The target is a ribonuclease HI family protein from an unclassified Variovorax.

Target sequence: MNESHWTLYCDGSAMPNPGRIGLGAVLTGPDGTRHELSVATHAIGCNNEAELKALTHGLEAAKALGATDVRAYSDNSVLVEQLGAKTAGAVKPIARLAHLFDDARTLLDSFDHVSVEWIPRHRNAQADALARSALGLEPKRVARFGKRGADLIRNKANSVQGKH

Starting binder sequence: QSFKEIYENLPMYILVARIFLRYEKDTSESVKEIKKLARKILKTPKSDILKLLKLIQKFMKKLKKYYSNN

Computed backbone of the complex, before any changes:
Amino acid sequence: MNESHWTLYCDGSAMPNPGRIGLGAVLTGPDGTRHELSVATHAIGCNNEAELKALTHGLEAAKALGATDVRAYSDNSVLVEQLGAKTAGAVKPIARLAHLFDDARTLLDSFDHVSVEWIPRHRNAQADALARSALGLEPKRVARFGKRGADLIRNKANSVQGKH
Amino acid sequence: QSFKEIYENLPMYILVARIFLRYEKDTSESVKEIKKLARKILKTPKSDILKLLKLIQKFMKKLKKYYSNN
């Protein structure tokens, strides 16, 4: 149907946990242009906060680049379930996460078409590596696109044909 | 956290204390208590390593309790 969408892989890390939050994301435009985010924040928190901030940071970057259609992928099932639910009764976060979820929903609603889909952890390895690298962890395990960017995009084939 | 883990990653734990102290805006009593430990960590010289490890371990225990409220 639509090959003009952006894709966003996001992950967050807290090291230690709780600890400093690092954000990782890979954003790919419809033309295959690849943008990496690897951000060490000035926030202390847990993994769920880190992963939610990675998503919103990646979506904001997409919007700044002109994206209107985004498929976002996360390996955090709690995050994916919470962002798909519109009823207040399903949300029971600690107080400091509630506004982050509200902000994320507002940001998602600002796109013409957006989805947040769950993926298994092994298919999110690049975003995880970027988040850990931001905190100075195991950076050598992430070949910072030592491979061709196009090859990495193909290996990220969460654009599994026919999965609709 | 064990003393071995803290010792092998000492700069990381000191950085957590510094960031929490500088950027956490919550003024609750539990946060004030955690910040007090963070200040003690930052004032303890590395030559007093056993004291430093004990402070970091206590700090992390309270930090875990503060953030692990489901």
């Amino acid at each position: 149907m639509n090959e003009s969408h952006w894709t966003l892989y996001c992950d967050g890390s807290a090291m230690p946990n709780p600890g400093r939050i690092g954000l990782g994301a890979v954003l790919t435009g419809p033309d295959g242009t690849r943008h990496e985010l690897s951000v060490a924040t000035h926030a202390i928190g847990c993994n769920n906060e880190a992963e939610l901030k990675a998503l919103t940071h990646g979506l904001e970057a997409a919007k700044a680049l002109g994206a209107t259609d985004v498929r976002a992928y996360s390996d955090n099932s709690v995050l994916v379930e919470q962002l798909g639910a519109k009823t207040a009764g399903a949300v029971k976060p600690i107080a400091r996460l509630a506004h982050l979820f509200d902000d994320a929903r507002t940001l998602l609603d600002s796109f013409d078409h957006v989805s947040v889909e769950w993926i298994p952890r092994h298919r999110n390895a690049q975003a995880d590596a970027l988040a850990r690298s931001a905190l100075g962890l195991e950076p050598k395990r992430v070949a910072r696109f030592g491979k061709r960017g196009a090859d990495l995009i193909r290996n990220k084939a969460n654009s599994v044909q026919g999965k609709h | 956290q064990s003393f071995k883990e803290i010792y092998e990653n000492l700069p990381m734990y000191i950085l957590v204390a510094r960031i929490f102290l500088r950027y956490e805006k919550d003024t609750s009593e539990s946060v004030k208590e955690i910040k007090k430990l963070a200040r003690k960590i930052l004032k303890t010289p590395k030559s007093d390593i056993l004291k430093l490890l004990k402070l970091i371990q206590k700090f992390m225990k309270k930090l875990k309790k503060y953030y692990s409220n489901n």

All structures and binding effects described here come from computation, and none has been measured.

## Candidate 1: positions 12 and 30

The binder receives two mutations, M12→Q and S30→E. M12, on its first helix, rests against target M15 and P16, while S30, on its second, makes no lasting contact. Computed binding is essentially unchanged. Q12 only grazes target M15, P16 and L137, but binder N9 now meets target M15, which may compensate. The starting binder remains the parent, the design on which each candidate is built until one improves on it.

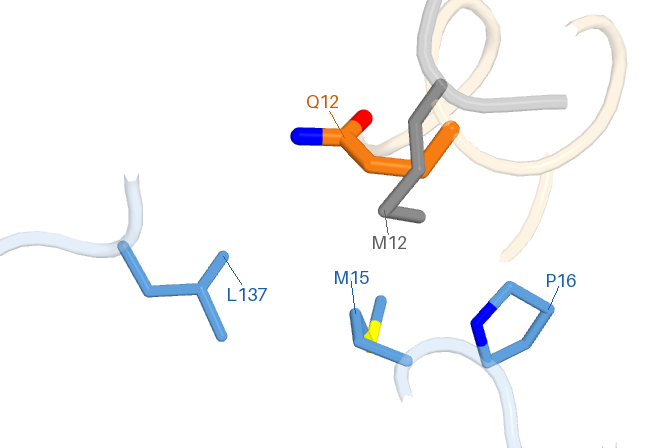
M12→Q beside target M15, P16 and L137, with the old side chain in gray, the new in orange and target residues in blue. Here and below, any dashes link polar atoms that lie close in one sampled model; only those that persist from model to model count as bonds in the text.

## Candidate 2: positions 12, 23 and 69

M12→I is combined with Y23→L and N69→D. In the parent, M12 touches target M15 and P16, Y23 lies against target H42, and the tail residue N69 brushes target I94. The candidate comes out behind in the prediction and is dropped. It cannot be placed reliably on the target, so contacts do not explain the loss.

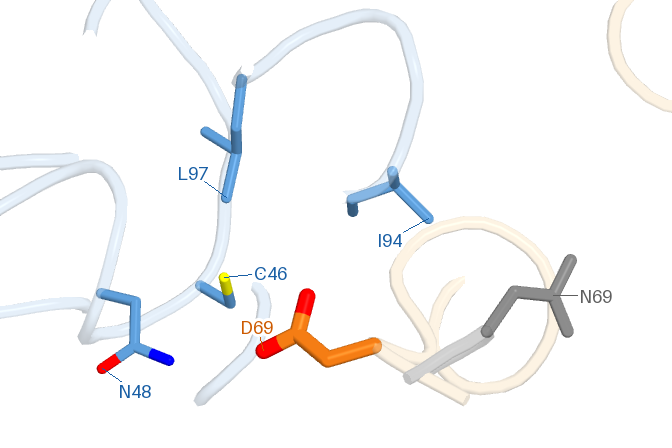
N69→D overlaid on the parent's pose, near target C46, N48, I94 and L97.

## Candidate 3: positions 19 and 63

I19→N alters a first-helix contact with target R20 and I44, and L63→M a third-helix contact with target P18. Predicted affinity holds steady, and the parent stays. N19 keeps target I44 and hydrogen-bonds to the backbone of target H42, perhaps offsetting the lost R20 contact. M63 still covers target P18, and binder Y67 gains target C46.

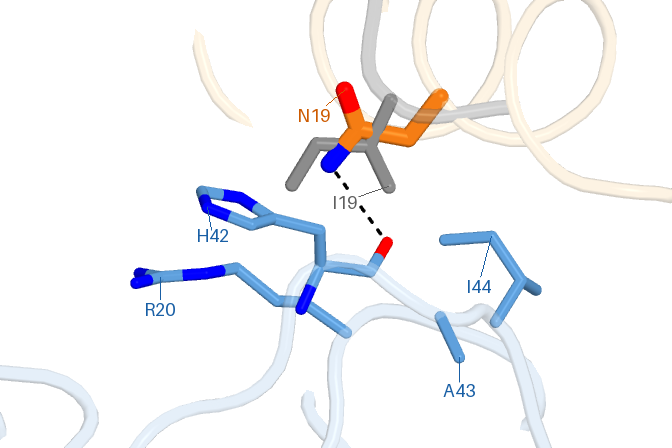
I19→N beside target R20, H42, A43 and I44.

## Candidate 4: positions 23, 60 and 67

The mutations are Y23→S, M60→L and Y67→I. Y23 touches target H42, and M60 target P16. Y67, on the third helix, spans target P18, I44, G45 and R96 and hydrogen-bonds to the I44 backbone. Computed binding goes down sharply, and the parent is kept. No dependable complex emerges, but replacing two broad aromatic rings plausibly removes much of the contact surface.

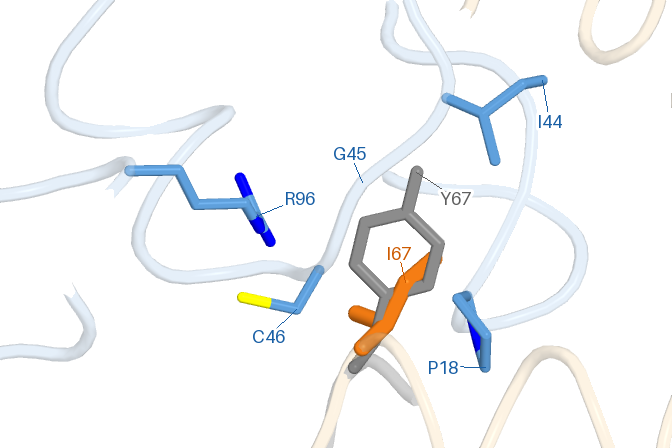
Y67→I overlaid on the parent's pose, among target P18, I44, G45 and R96.

## Candidate 5: positions 15, 19 and 63

L15→H, I19→L and L63→K change three aliphatic residues. L15 skims target R20, I19 meets target R20 and I44, and L63 covers target P18. This candidate is predicted to bind far worse and is discarded. Its placement is uncertain, though a charged lysine may be a poor partner for the nonpolar proline ring.

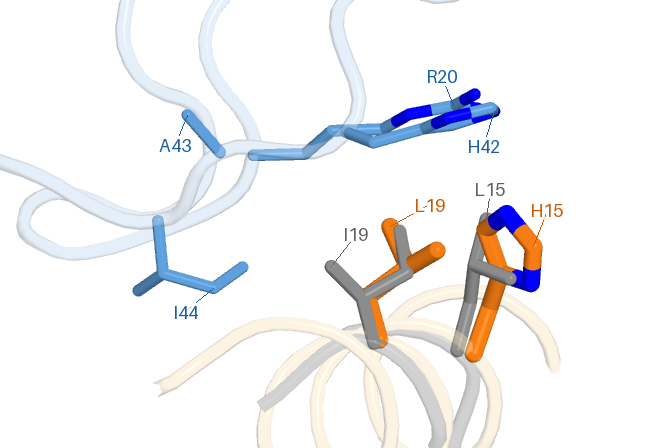
I19→L and L15→H on the parent's pose, near target R20, H42 and I44.

## Candidate 6: positions 20, 63 and 64

F20→Y modifies a ring that leans on target I44, while L63→P and K64→Q replace two neighbours of target P18. The combination underperforms badly in silico and is not kept. No clear binding geometry is found. Proline lacks the backbone hydrogen-bond donor that a helix uses, so P63 may distort the binder's third helix.

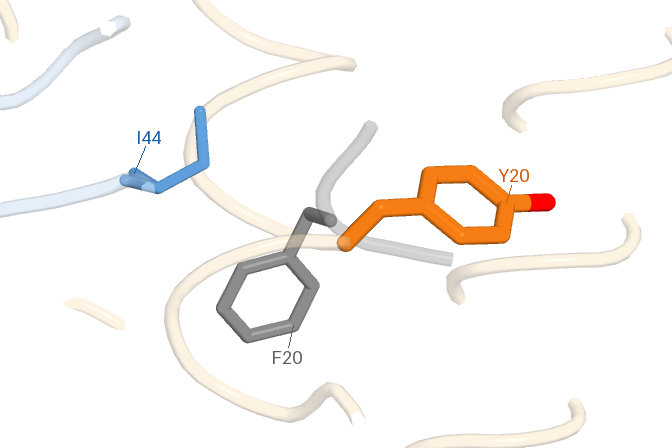
F20→Y on the parent's pose, next to target I44.

## Candidate 7: positions 19 and 20

I19→A and F20→H affect adjacent residues that both touch target I44, with I19 also reaching target R20. Predicted affinity is much lower, so the parent stands. The modelled complex is unreliable, but shortening one side chain while making the other polar could strip too much nonpolar cover from target I44.

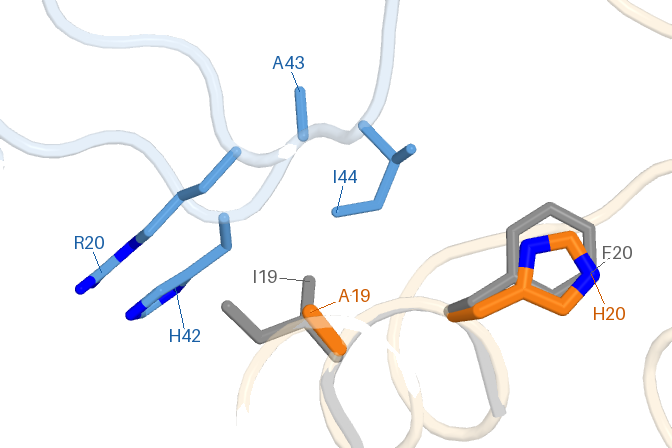
I19→A and F20→H on the parent's pose, with target R20, H42 and I44.

## Candidate 8: positions 16, 63 and 67

Here V16→F accompanies L63→A and Y67→T. V16 nestles among target P16, G19 and I44; L63 and Y67 share target P18, and Y67 extends to target I44, G45 and R96. The candidate comes out far behind in the prediction and is set aside. Without a trustworthy structure, crowding at position 16 and lost packing on the third helix are both only possibilities.

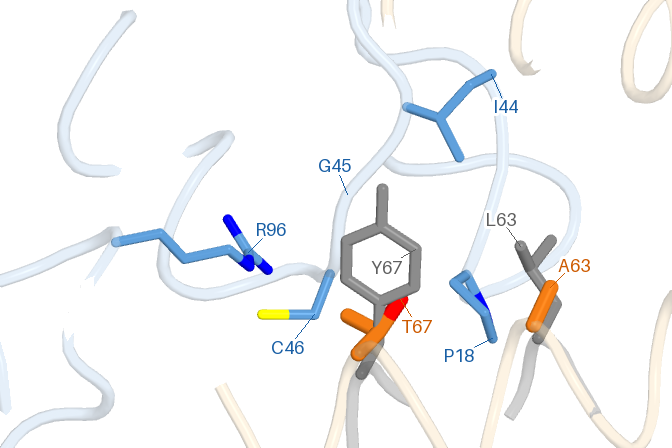
Y67→T and L63→A on the parent's pose, near target P18, I44 and R96.

## Candidate 9: positions 60 and 64

M60→L and K64→F lie one turn apart on the third helix, where M60 meets target P16 and K64 meets target P18. Computed binding goes down, and neither mutation is retained. The new contacts are unresolved. Flexible, unbranched chains may follow the proline rings more easily than leucine or phenylalanine can.

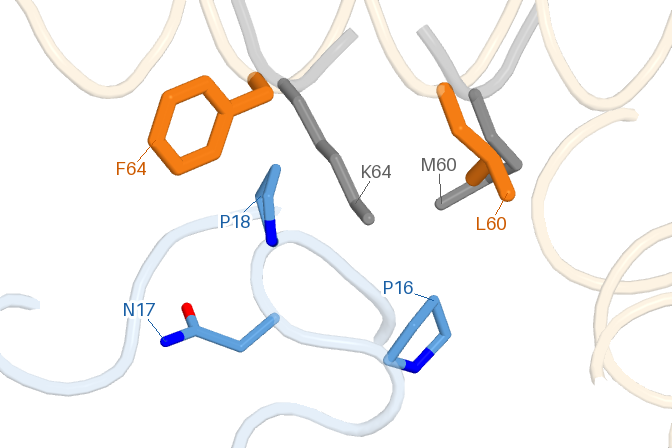
K64→F and M60→L beside target P16, N17 and P18.

## Candidate 10: positions 1 and 16

Q1→L changes the binder's first residue, which just brushes target P16, and V16→A trims the valine lying among target P16, G19 and I44. The pair is predicted to bind worse, leaving the parent in place. No firm placement results, although alanine would be expected to leave a gap where valine's methyl groups sit.

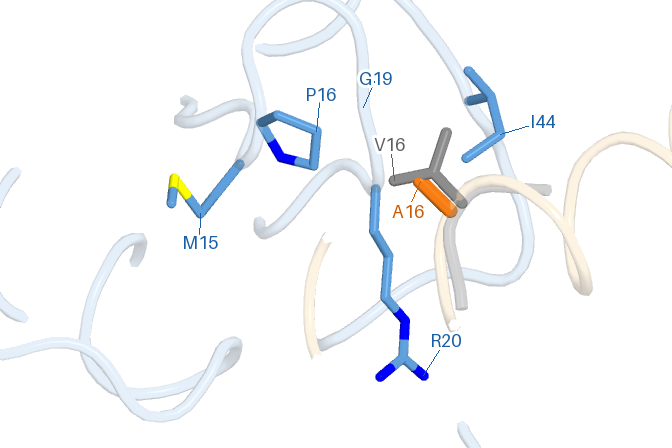
V16→A among target M15, P16, G19, R20 and I44.

## Candidate 11: positions 15, 16 and 63

L15→I, V16→I and L63→F all preserve nonpolar character. L15 grazes target R20, V16 fits against target P16, G19 and I44, and L63 touches target P18. Predicted affinity is far lower, and the candidate is dropped. Its geometry is uncertain, but the result suggests that shape matters here as well as hydrophobicity.

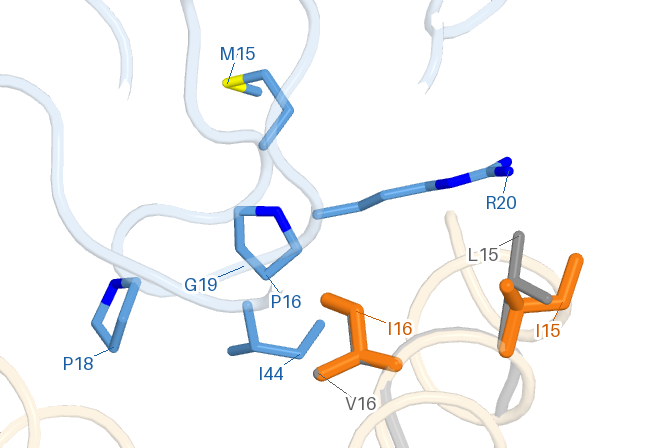
V16→I and L15→I on the parent's pose, near target P16, G19, R20 and I44.

## Candidate 12: positions 13 and 67

Y13→R and Y67→V replace two tyrosines, the first lying on target P16 and the second across target P18, I44, G45 and R96. This candidate underperforms in silico and is not carried forward. It has no well-defined bound position. Aromatic rings often stack favorably on proline, and both mutations remove that opportunity.

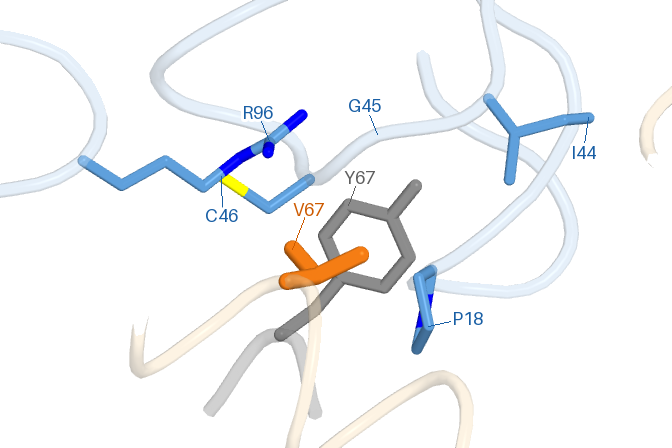
Y67→V beside target P18, I44, G45, C46 and R96.

## Candidate 13: positions 13, 15 and 69

Y13→W and L15→F enlarge first-helix residues, while N69→G removes a side chain from the tail. Y13 rests on target P16; L15 and N69 lightly touch target R20 and I94, respectively. Computed binding goes down steeply, so the parent is unchanged. With no reliable complex, the cause remains open.

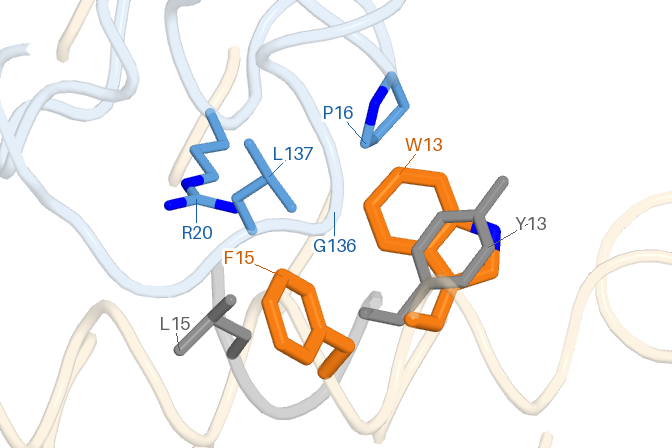
Y13→W and L15→F near target P16, R20, G136 and L137.

## Candidate 14: positions 19 and 23

I19→V shortens the residue touching target R20 and I44, and Y23→I replaces the ring against target H42. The candidate comes out behind in the prediction and is discarded. Its contacts cannot be assigned, though the shorter side chains may fail to reach these partners.

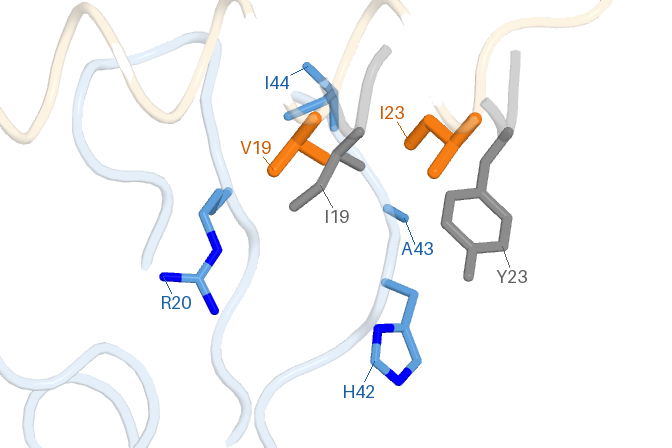
I19→V and Y23→I beside target R20, H42, A43 and I44.

## Candidate 15: positions 12 and 69

M12→Y and N69→W introduce aromatic rings where M12 touches target M15 and P16 and where N69 skims target I94. This candidate is predicted to bind far better and becomes the parent.

Y12 lies against target M15 and L137 and hydrogen-bonds to the backbone of target G136. W69 settles among target C46, N48, E49, L97 and F101. Binder N9 also gains target M15, while Y67 loses its hydrogen bond to target I44. The large indole probably buries surface that asparagine leaves open, and tyrosine supplies both packing and a polar anchor, but their separate contributions are unknown.

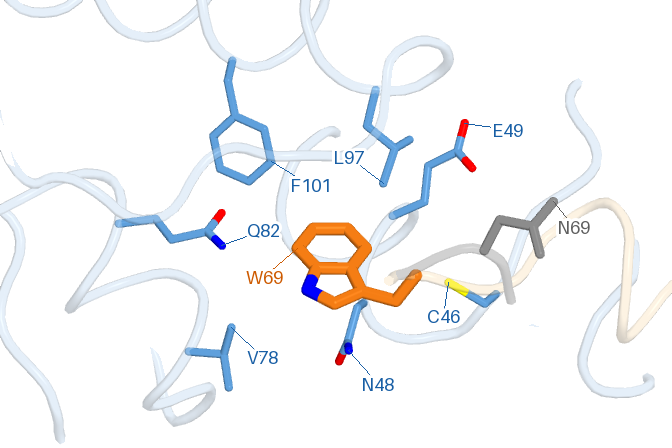
N69→W among target C46, N48, E49, L97 and F101, with the earlier binder overlaid on the new pose.

## Candidate 16: positions 19 and 30

I19→M is paired with S30→E. I19 contacts target R20 and I44, whereas S30 has no stable partner on the target. Computed binding goes up, and both mutations pass into the new parent. M19 keeps the old contacts and adds target H42, to which binder Y23 now hydrogen-bonds. E30 stays off the interface, so methionine's longer, flexible chain is the likelier cause, although it is not tested alone.

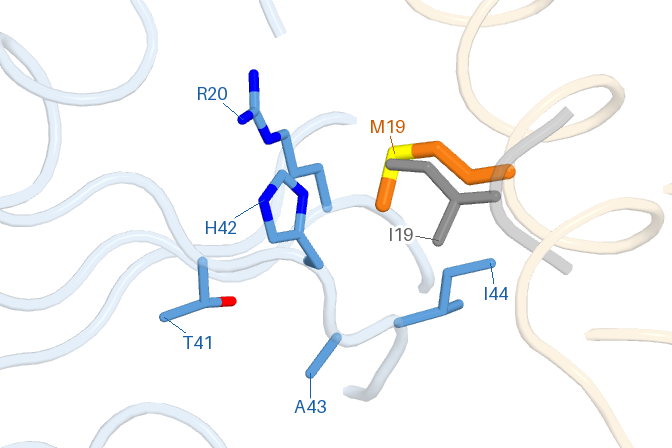
I19→M beside target R20, T41, H42, A43 and I44.

## Candidate 17: positions 26, 33 and 50

D26→E falls in a loop, E33→K in the second helix and L50→K in the third. None of the original residues contacts the target consistently. Predicted affinity is about the same, and the parent is retained. The replacements also stay clear of the target. Binder Y23 loses its hydrogen bond to target H42, suggesting that this bond contributes little.

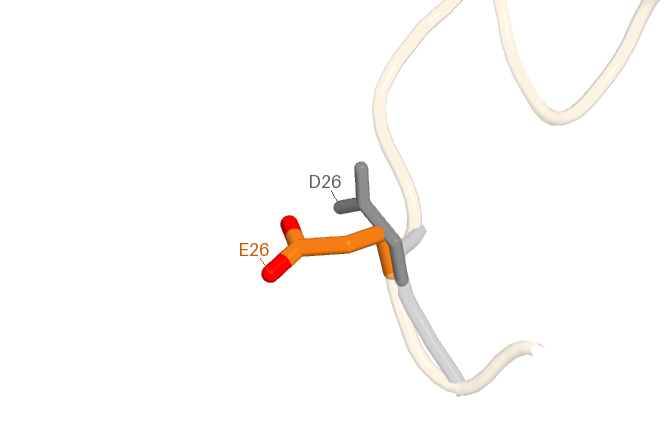
D26→E, with no target residue near enough to be drawn.

## Candidate 18: positions 20, 22 and 50

F20→A removes the ring resting on target I44, while R22→K and L50→K change residues without lasting target contacts. The candidate outperforms the parent in silico, and all three mutations are kept.

A20 only grazes target I44, and binder L63 leaves target P18. However, binder Y66 now meets target R96 through packing and a backbone hydrogen bond, and W69 reaches target L52. Removing the ring may let the binder settle differently. Tyrosine and histidine, tried at position 20 in an earlier parent, retain that bulk, but no candidate isolates the effect.

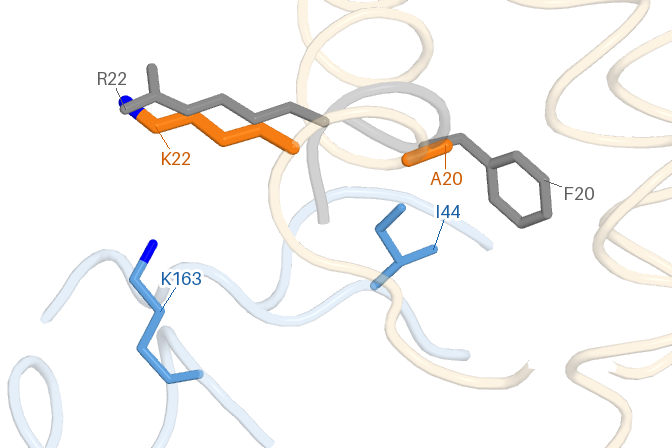
F20→A and R22→K with target I44 and K163.

## The resulting design

Candidate 18 is the best overall, with predicted affinity far higher than that of the starting binder. It carries M12→Y, I19→M, F20→A, R22→K, S30→E, L50→K and N69→W.

Final binder sequence: QSFKEIYENLPYYILVARMALKYEKDTSEEVKEIKKLARKILKTPKSDIKKLLKLIQKFMKKLKKYYSWN

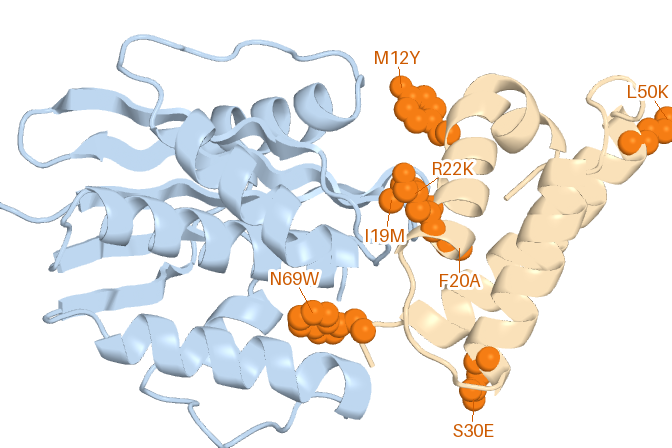
The final complex, with the target in pale blue, the binder in pale orange and side chains that differ from the start as orange spheres.

## What the target wants

The predictions favor a largely nonpolar binder face with aromatic anchors. Tryptophan at 69 occupies the site formed by target C46, N48, E49, L52, L97 and F101. Tyrosine at 12 covers target M15 and L137 and hydrogen-bonds to the target backbone at L135 and G136. Binder Y13, V16, M60, K64 and Y67 surround target P16 and P18, while the backbone of binder residues 66 to 68 hydrogen-bonds to target R96. A flexible methionine at 19 spans target R20, H42 and I44, alongside tyrosine at 23 and a small alanine at 20.

The predictions disfavor candidates that resize binder V16, remove the ring of Y23 or Y67, replace Y13 or M60, or put proline, lysine, alanine or phenylalanine at 63, where methionine appears tolerated. Because every mutation is tested in combination, these cautions are firmer for the combinations than for any single residue.